Fitting a nanobody to a nitrile hydratase beta subunit domain

How can a binder cover exposed aromatic and aliphatic side chains while satisfying the charges and backbone groups among them? That is the problem posed by this site on a bacterial nitrile hydratase beta subunit domain-containing protein. None of these binders was made or tested; structures and binding effects alike are predictions.

Target sequence: MASETARFKPGDRVSVRVGNPPTHYRTPMYVQGKTGRVDALWGAYPNPESLAYGGDGAPRQPLYRVEFAQKDLWGDYQGPESDKLLIDLYQNWLEPGE

Starting nanobody: QVQLVESGGGLVQAGGSLRLSCAASGAVEFLLQMTWFRQAPGKEREFVAAVHLPSGETTYLPSVKGRFTISRDNAKNTVYLQMSSLKPEDTAVYYCGGALHGFLRRSEDYDYWGQGTQVTVSS

Computed backbone of the complex, before any changes:
Amino acid sequence: MASETARFKPGDRVSVRVGNPPTHYRTPMYVQGKTGRVDALWGAYPNPESLAYGGDGAPRQPLYRVEFAQKDLWGDYQGPESDKLLIDLYQNWLEPGE
Amino acid sequence: QVQLVESGGGLVQAGGSLRLSCAASGAVEFLLQMTWFRQAPGKEREFVAAVHLPSGETTYLPSVKGRFTISRDNAKNTVYLQMSSLKPEDTAVYYCGGALHGFLRRSEDYDYWGQGTQVTVSS
């Protein structure tokens, strides 16, 4: 199965695309448009978005654990400023962050 | 496209043990996390334990940590919840959830659900 080459590494800042694909395999809305930091790279995995187009998960996408500050995700976050959220995100949803 | 089937629930006395199973079928290669939730009558669905499939990392609700163990077999299509030192407050319907994103704790972020299995702990 074809695989995309990883563009990011642990420590890199990344921004999540905003999108509304025709499938339910999309990135959760609350991280879209937000910037996080790559915490881990798991390798290349089948991409479930390909199923909406009759595909088989190819090309495999690099899969990252990305860390966000909870205060950056919610406009009126009431928890500690240091609270984090970790989530797996496929590379096709990520752009370099500032 | 993913089906999840729970089994192993039942009636058990306080202090006892049960082992729940969740068998996944269909497009299982896209699952990144499998998680147990539970729901007692009149309460919201509560996160219990999760396994992150790429890394094997496990996470537990604090009140069950040390008593419950989530694991998976080498076939990677079945996860288990070994429950020990059961208490009446563990009584609930236990649901298996499957997610296409890892490290999710909120039930609304899960894509697939089983029908649930009842666990009743008598005092």

Numbering runs sequentially along each chain, without an antibody scheme. Mutations are always in the binder, and each mutant is compared with its parent, the best design so far.

1. Does S55Y+F103I+R106S compromise recognition of the target? Yes, predicted recognition suffers badly. In the parent, S55 in CDR2 touches target W42, while in CDR3, F103 lies against target W42, R65, L86 and D88, and R106 against target Y30. The mutant has no reliable pose, so lost packing from the smaller CDR3 side chains is only a possible cause.

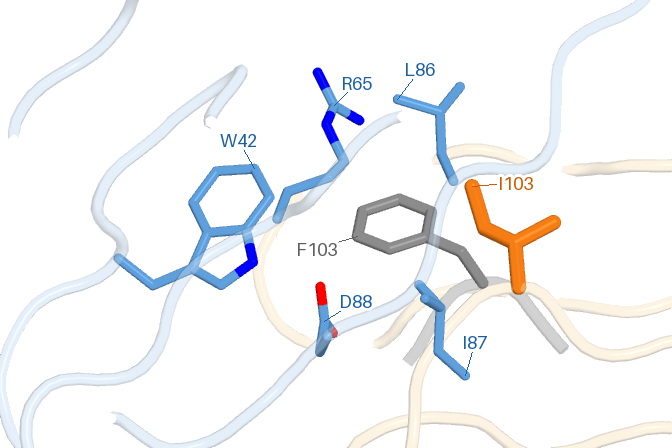
F103I, with the old side chain in gray, the new in orange, and target residues including W42, R65 and D88 in blue. In every panel, a dashed line is a polar contact in that particular model; some don't hold up in repeat predictions, and the text doesn't count them.

2. How does S55Y+D111E alter the interaction? The modelled interaction is greatly diminished. Y55 keeps the contact with target W42 and hydrogen-bonds to its backbone, while E111 in CDR3 only grazes target H24. However, binder P54 and F103 both lose W42, and F103 also loses target D88, suggesting that the tyrosine disturbs its neighbours.

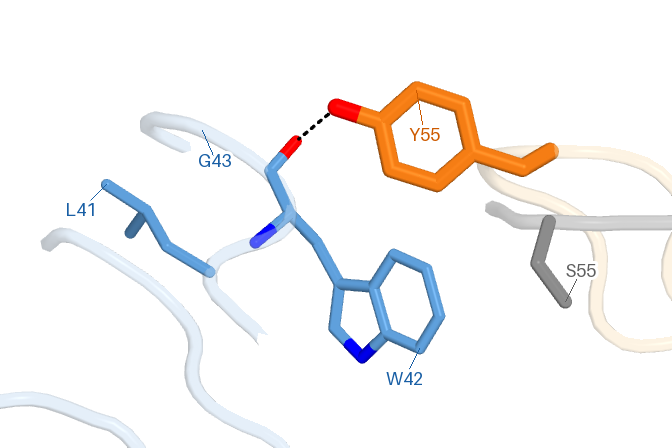
S55Y beside target L41, W42 and G43.

3. If G102P+L104I were the only difference from the parent, would binding remain the same? No, it is predicted to fall sharply. In CDR3, G102 hydrogen-bonds through its backbone to target D88. Proline, which has no amide hydrogen, merely rests against target D88 and Y90. I104 also gives up leucine's contact with target I87, and binder F103 leaves target W42 and R65, so either mutation may contribute.

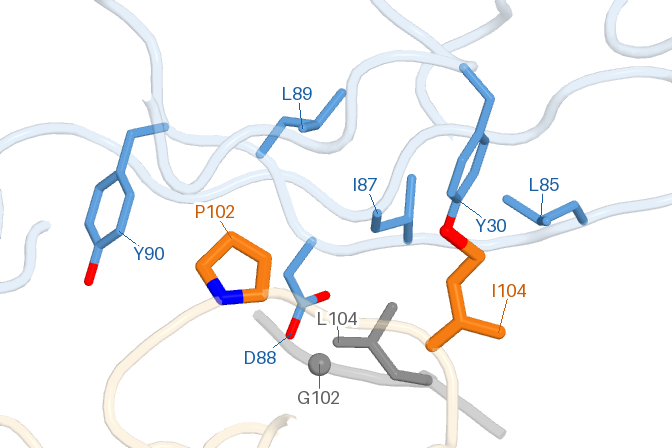
G102P+L104I near target I87, D88 and Y90.

4. Would F30Y+L32I+Y110E bind better or worse than the parent? Better; predicted binding improves. In CDR1, Y30 keeps phenylalanine's contacts with target P46, N47, P48, L51 and G57 and adds a hydrogen bond to the G57 backbone, plausibly through its hydroxyl. I32 retains target L63 and trades D88 and Y90 for Y45. In CDR3, E110 has no steady partner, while the L100 backbone gains a hydrogen bond to target Y90. No mutation can be credited alone, and all three carry forward.

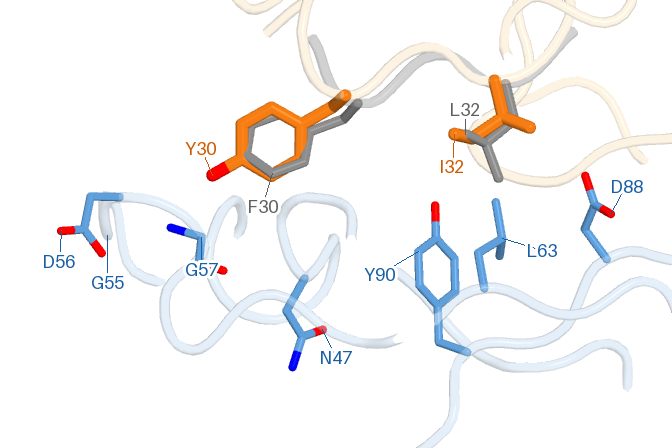
F30Y+L32I with target N47, G57, L63 and Y90.

5. Which bin fits I32V+P54I: stronger binder, weaker binder or no change? Weaker binder, by prediction. I54 in CDR2 covers target W42 and Y45 as proline does. Valine, however, loses isoleucine's packing against target Y45 and only brushes L63, while binder Y30 stops packing against target G57. A looser CDR1 is a plausible explanation.

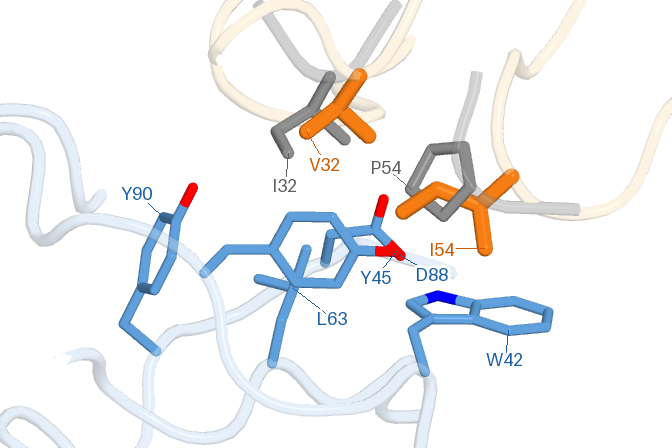
I32V+P54I facing target W42, Y45 and L63.

6. After P54E+F103Y, how well does the nanobody bind? Less well than before, the model suggests. E54 adds a hydrogen bond to target Y45, and Y103 adds one to target R65 while exchanging W42 for I87. But the binder shifts, and its Y30 loses target N47, P48 and the bond to G57. The new polar contacts apparently fail to repay that loss.

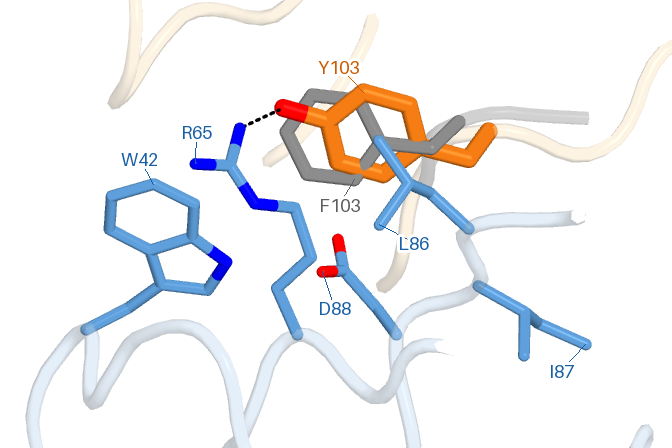
F103Y among target W42, R65, I87 and D88.

7. Does Y30V+G102N compromise recognition? Yes, computed recognition declines. Valine reaches only target P46 and L51, a fraction of the patch that tyrosine covers. N102 still bonds to the backbone of target D88, but glycine's backbone-to-backbone pairing is gone. The binder repositions, with its F103 moving from target W42 and R65 to R26, P28 and I87. Either mutation could be responsible.

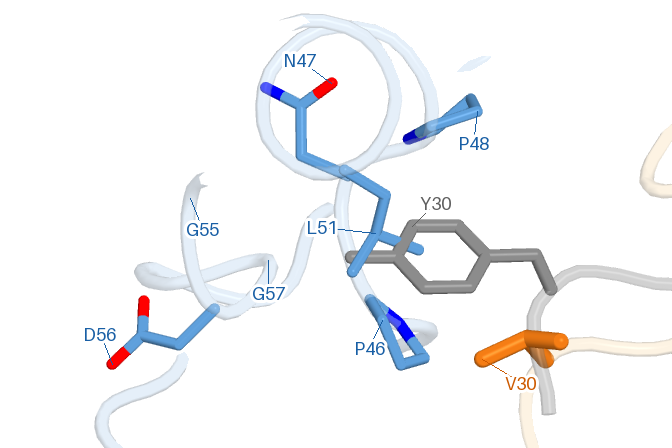
Y30V against target P46, P48, L51 and G57.

8. How does I32S+P54L alter the interaction? It is predicted to be much diminished. The parent's I32 and P54 together cover target W42, Y45 and L63. Small, polar serine probably suits that greasy surface poorly, though without a dependable pose its effect cannot be separated from leucine's.

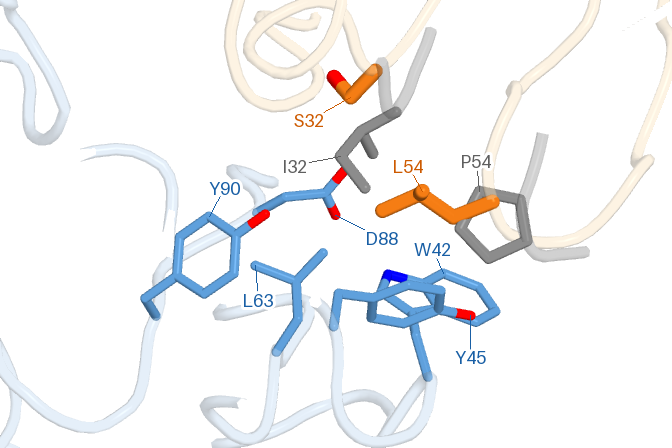
I32S+P54L near target W42, Y45 and L63.

9. With H52R+S55Q as the only difference, would binding stay the same? No, a large decrease is expected. Both parent residues in CDR2 touch target W42, and H52 hydrogen-bonds to target D88. Arginine could in principle pair with that aspartate, but the longer side chains may not fit. The mutant's placement is too uncertain to tell.

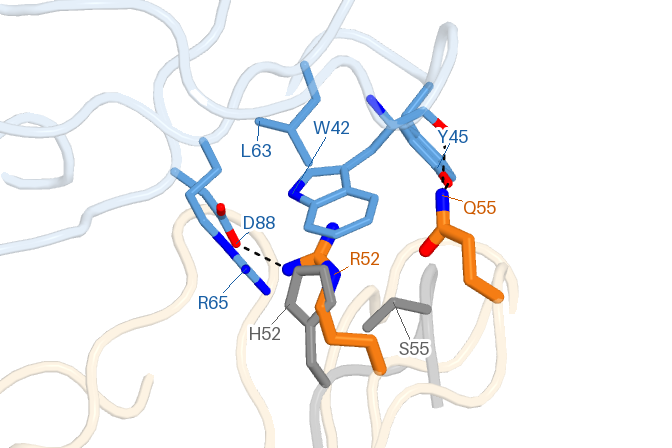
H52R+S55Q with target W42, R65 and D88.

10. Is P54N+D111S a better or worse binder than the parent? Much worse; predicted binding drops steeply. The parent's D111 only skims target Y25, whereas P54 sits against target W42 and Y45. Putting a polar amide beside those rings is the likelier problem, although no trustworthy pose emerges to confirm it.

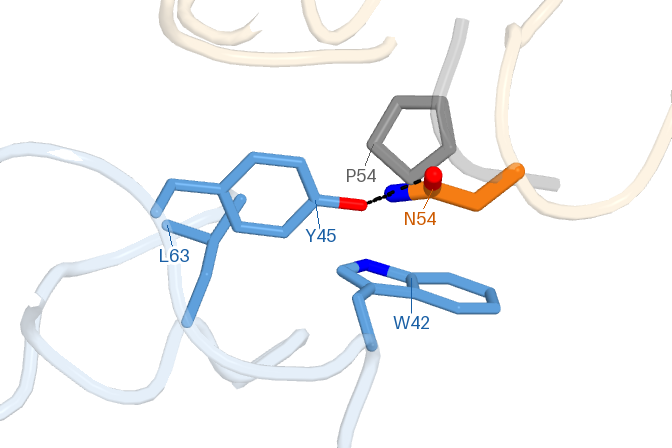
P54N beside target W42, Y45 and L63.

11. Does S55L+G102R sort as stronger, weaker or unchanged? Far weaker in the prediction, with no convincing bound arrangement. Both mutations enlarge small residues lying directly against the target, S55 at target W42 and G102 at target D88. Crowding may outweigh any attraction between arginine and aspartate.

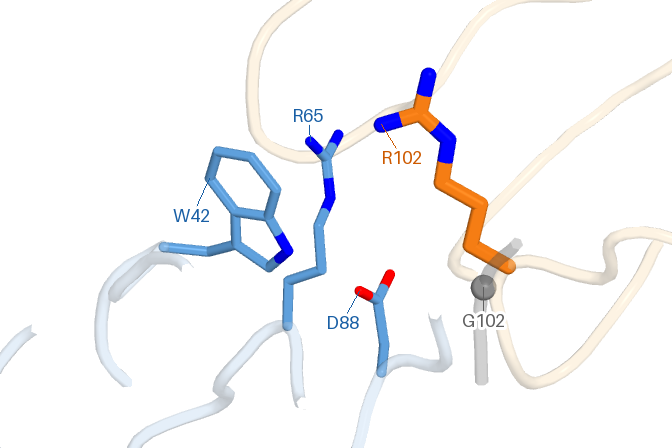
G102R near target W42, R65 and D88.

12. After L100F+D111R, how well does the nanobody bind? Better than before, according to the model. In CDR3, F100 keeps leucine's contact with target P48 and its backbone bond to Y90, and the larger ring also reaches target Y25 and L51. R111 leans on target Y25 and hydrogen-bonds to the H24 backbone, though it approaches the like charge of target R26. The added contacts seem to outweigh that repulsion, and this mutant becomes the parent.

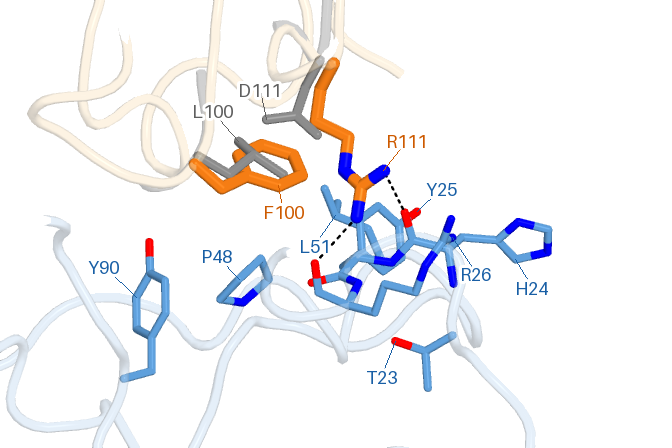
L100F+D111R with target H24, Y25, R26, P48 and L51.

13. Does Y30R+I32Y+R106F compromise recognition? Yes, severely, by prediction. The mutations replace the ring lying across target P46, P48 and L51 with a charged chain, add bulk beside target Y45 and L63, and swap the arginine touching target Y30 for a ring. With no credible pose, the contacts cannot single out a cause.

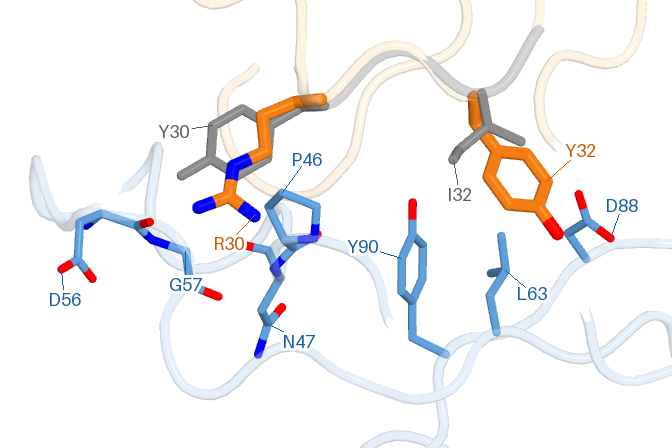
Y30R+I32Y laid onto the parent's pose, near target P46, G57, L63 and Y90.

14. How does E29D+P54S+F103L alter the interaction? The computed interaction is sharply diminished, and the pose is unresolved. The parent's E29 in CDR1 hardly reaches target P46, but P54 and F103 both press against target W42. Weakening the nonpolar cover around that tryptophan may be the main cost.

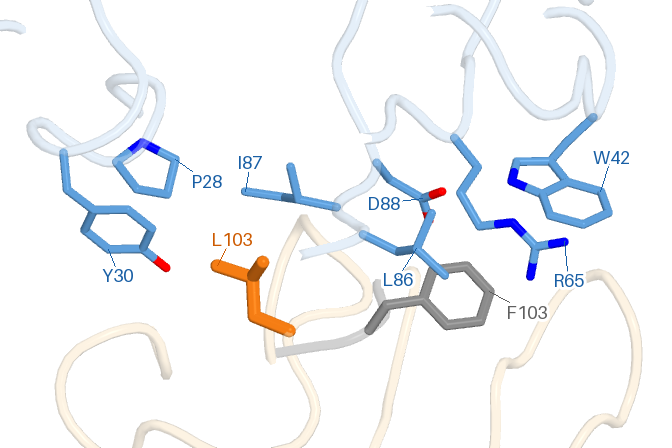
F103L laid onto the parent's pose, among target W42, R65, L86 and D88.

15. If P54I+E108D were the only difference, would binding remain the same? No, it is predicted to increase, and both mutations are kept. I54 retains target W42 and Y45, while CDR3 position 108 has no steady contact before or after. Binder H101 gains target L89 but loses its bond to the D88 backbone; binder I32 and R111 stop packing against target Y45 and Y25, respectively. These contacts do not readily explain the gain. Since mutant 5 also contains P54I, its decline now points toward I32V.

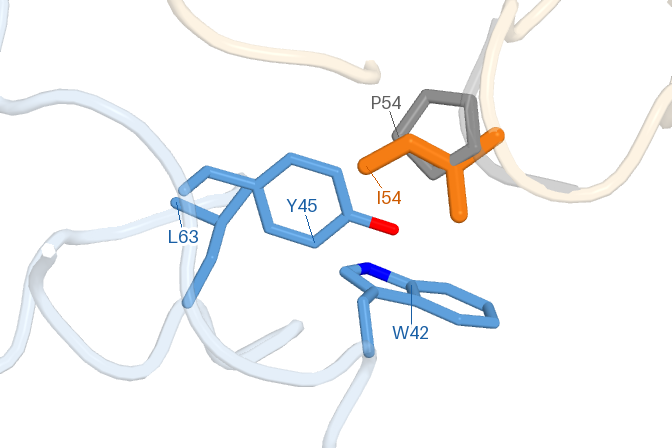
P54I facing target W42, Y45 and L63.

16. Would F100L+E110Q bind better or worse than the parent? Far worse, the model predicts. Leucine keeps target P48 and the backbone bond to Y90 but loses target Y25 and L51. In this parent, E110 touches target H24 and forms a salt bridge with target R26, whereas neutral glutamine finds no lasting partner. Both losses plausibly matter.

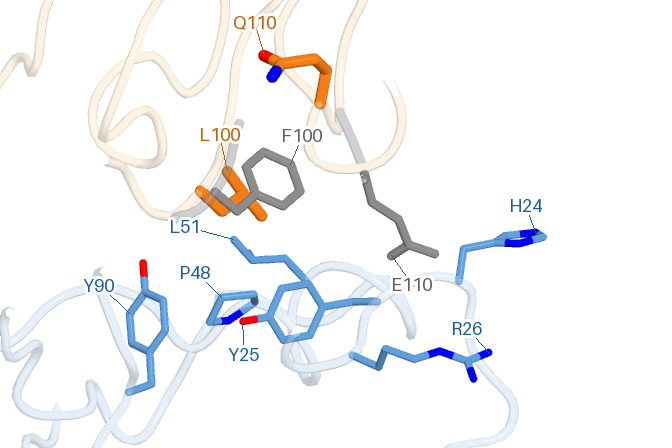
F100L+E110Q near target H24, Y25, R26 and L51.

The best design is mutant 15, carrying F30Y+L32I+P54I+L100F+E108D+Y110E+D111R, and it is predicted to bind far better than the starting nanobody.

Final sequence: QVQLVESGGGLVQAGGSLRLSCAASGAVEYLIQMTWFRQAPGKEREFVAAVHLISGETTYLPSVKGRFTISRDNAKNTVYLQMSSLKPEDTAVYYCGGAFHGFLRRSDDERYWGQGTQVTVSS

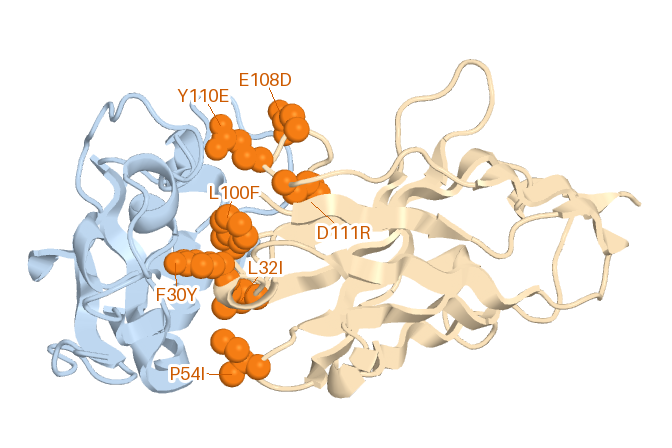
The final complex, with the target pale blue, the binder pale orange and side chains that differ from the start as orange spheres.

What does this target want from a binder? The predictions favor aromatic rings at binder positions 30 and 100, both against target P48 and L51, with tyrosine at 30 also bonding to the target backbone. They favor isoleucine at 32 and 54 for the nonpolar surface of target W42, Y45 and L63. Around target D88 and W42, they favor keeping binder H52, a small S55, F103 and the backbone pairing of G102. Binder E57 and E110 supply acidic partners for target R65 and R26.

The changes to avoid, judging from the predictions, are bulk at binder positions 55 and 102, polar residues at 54, smaller side chains at 32, and loss of the rings at 30, 100 or 103. Every mutant combines mutations, so these preferences are inferences. An added hydrogen bond appears most useful when the surrounding packing survives.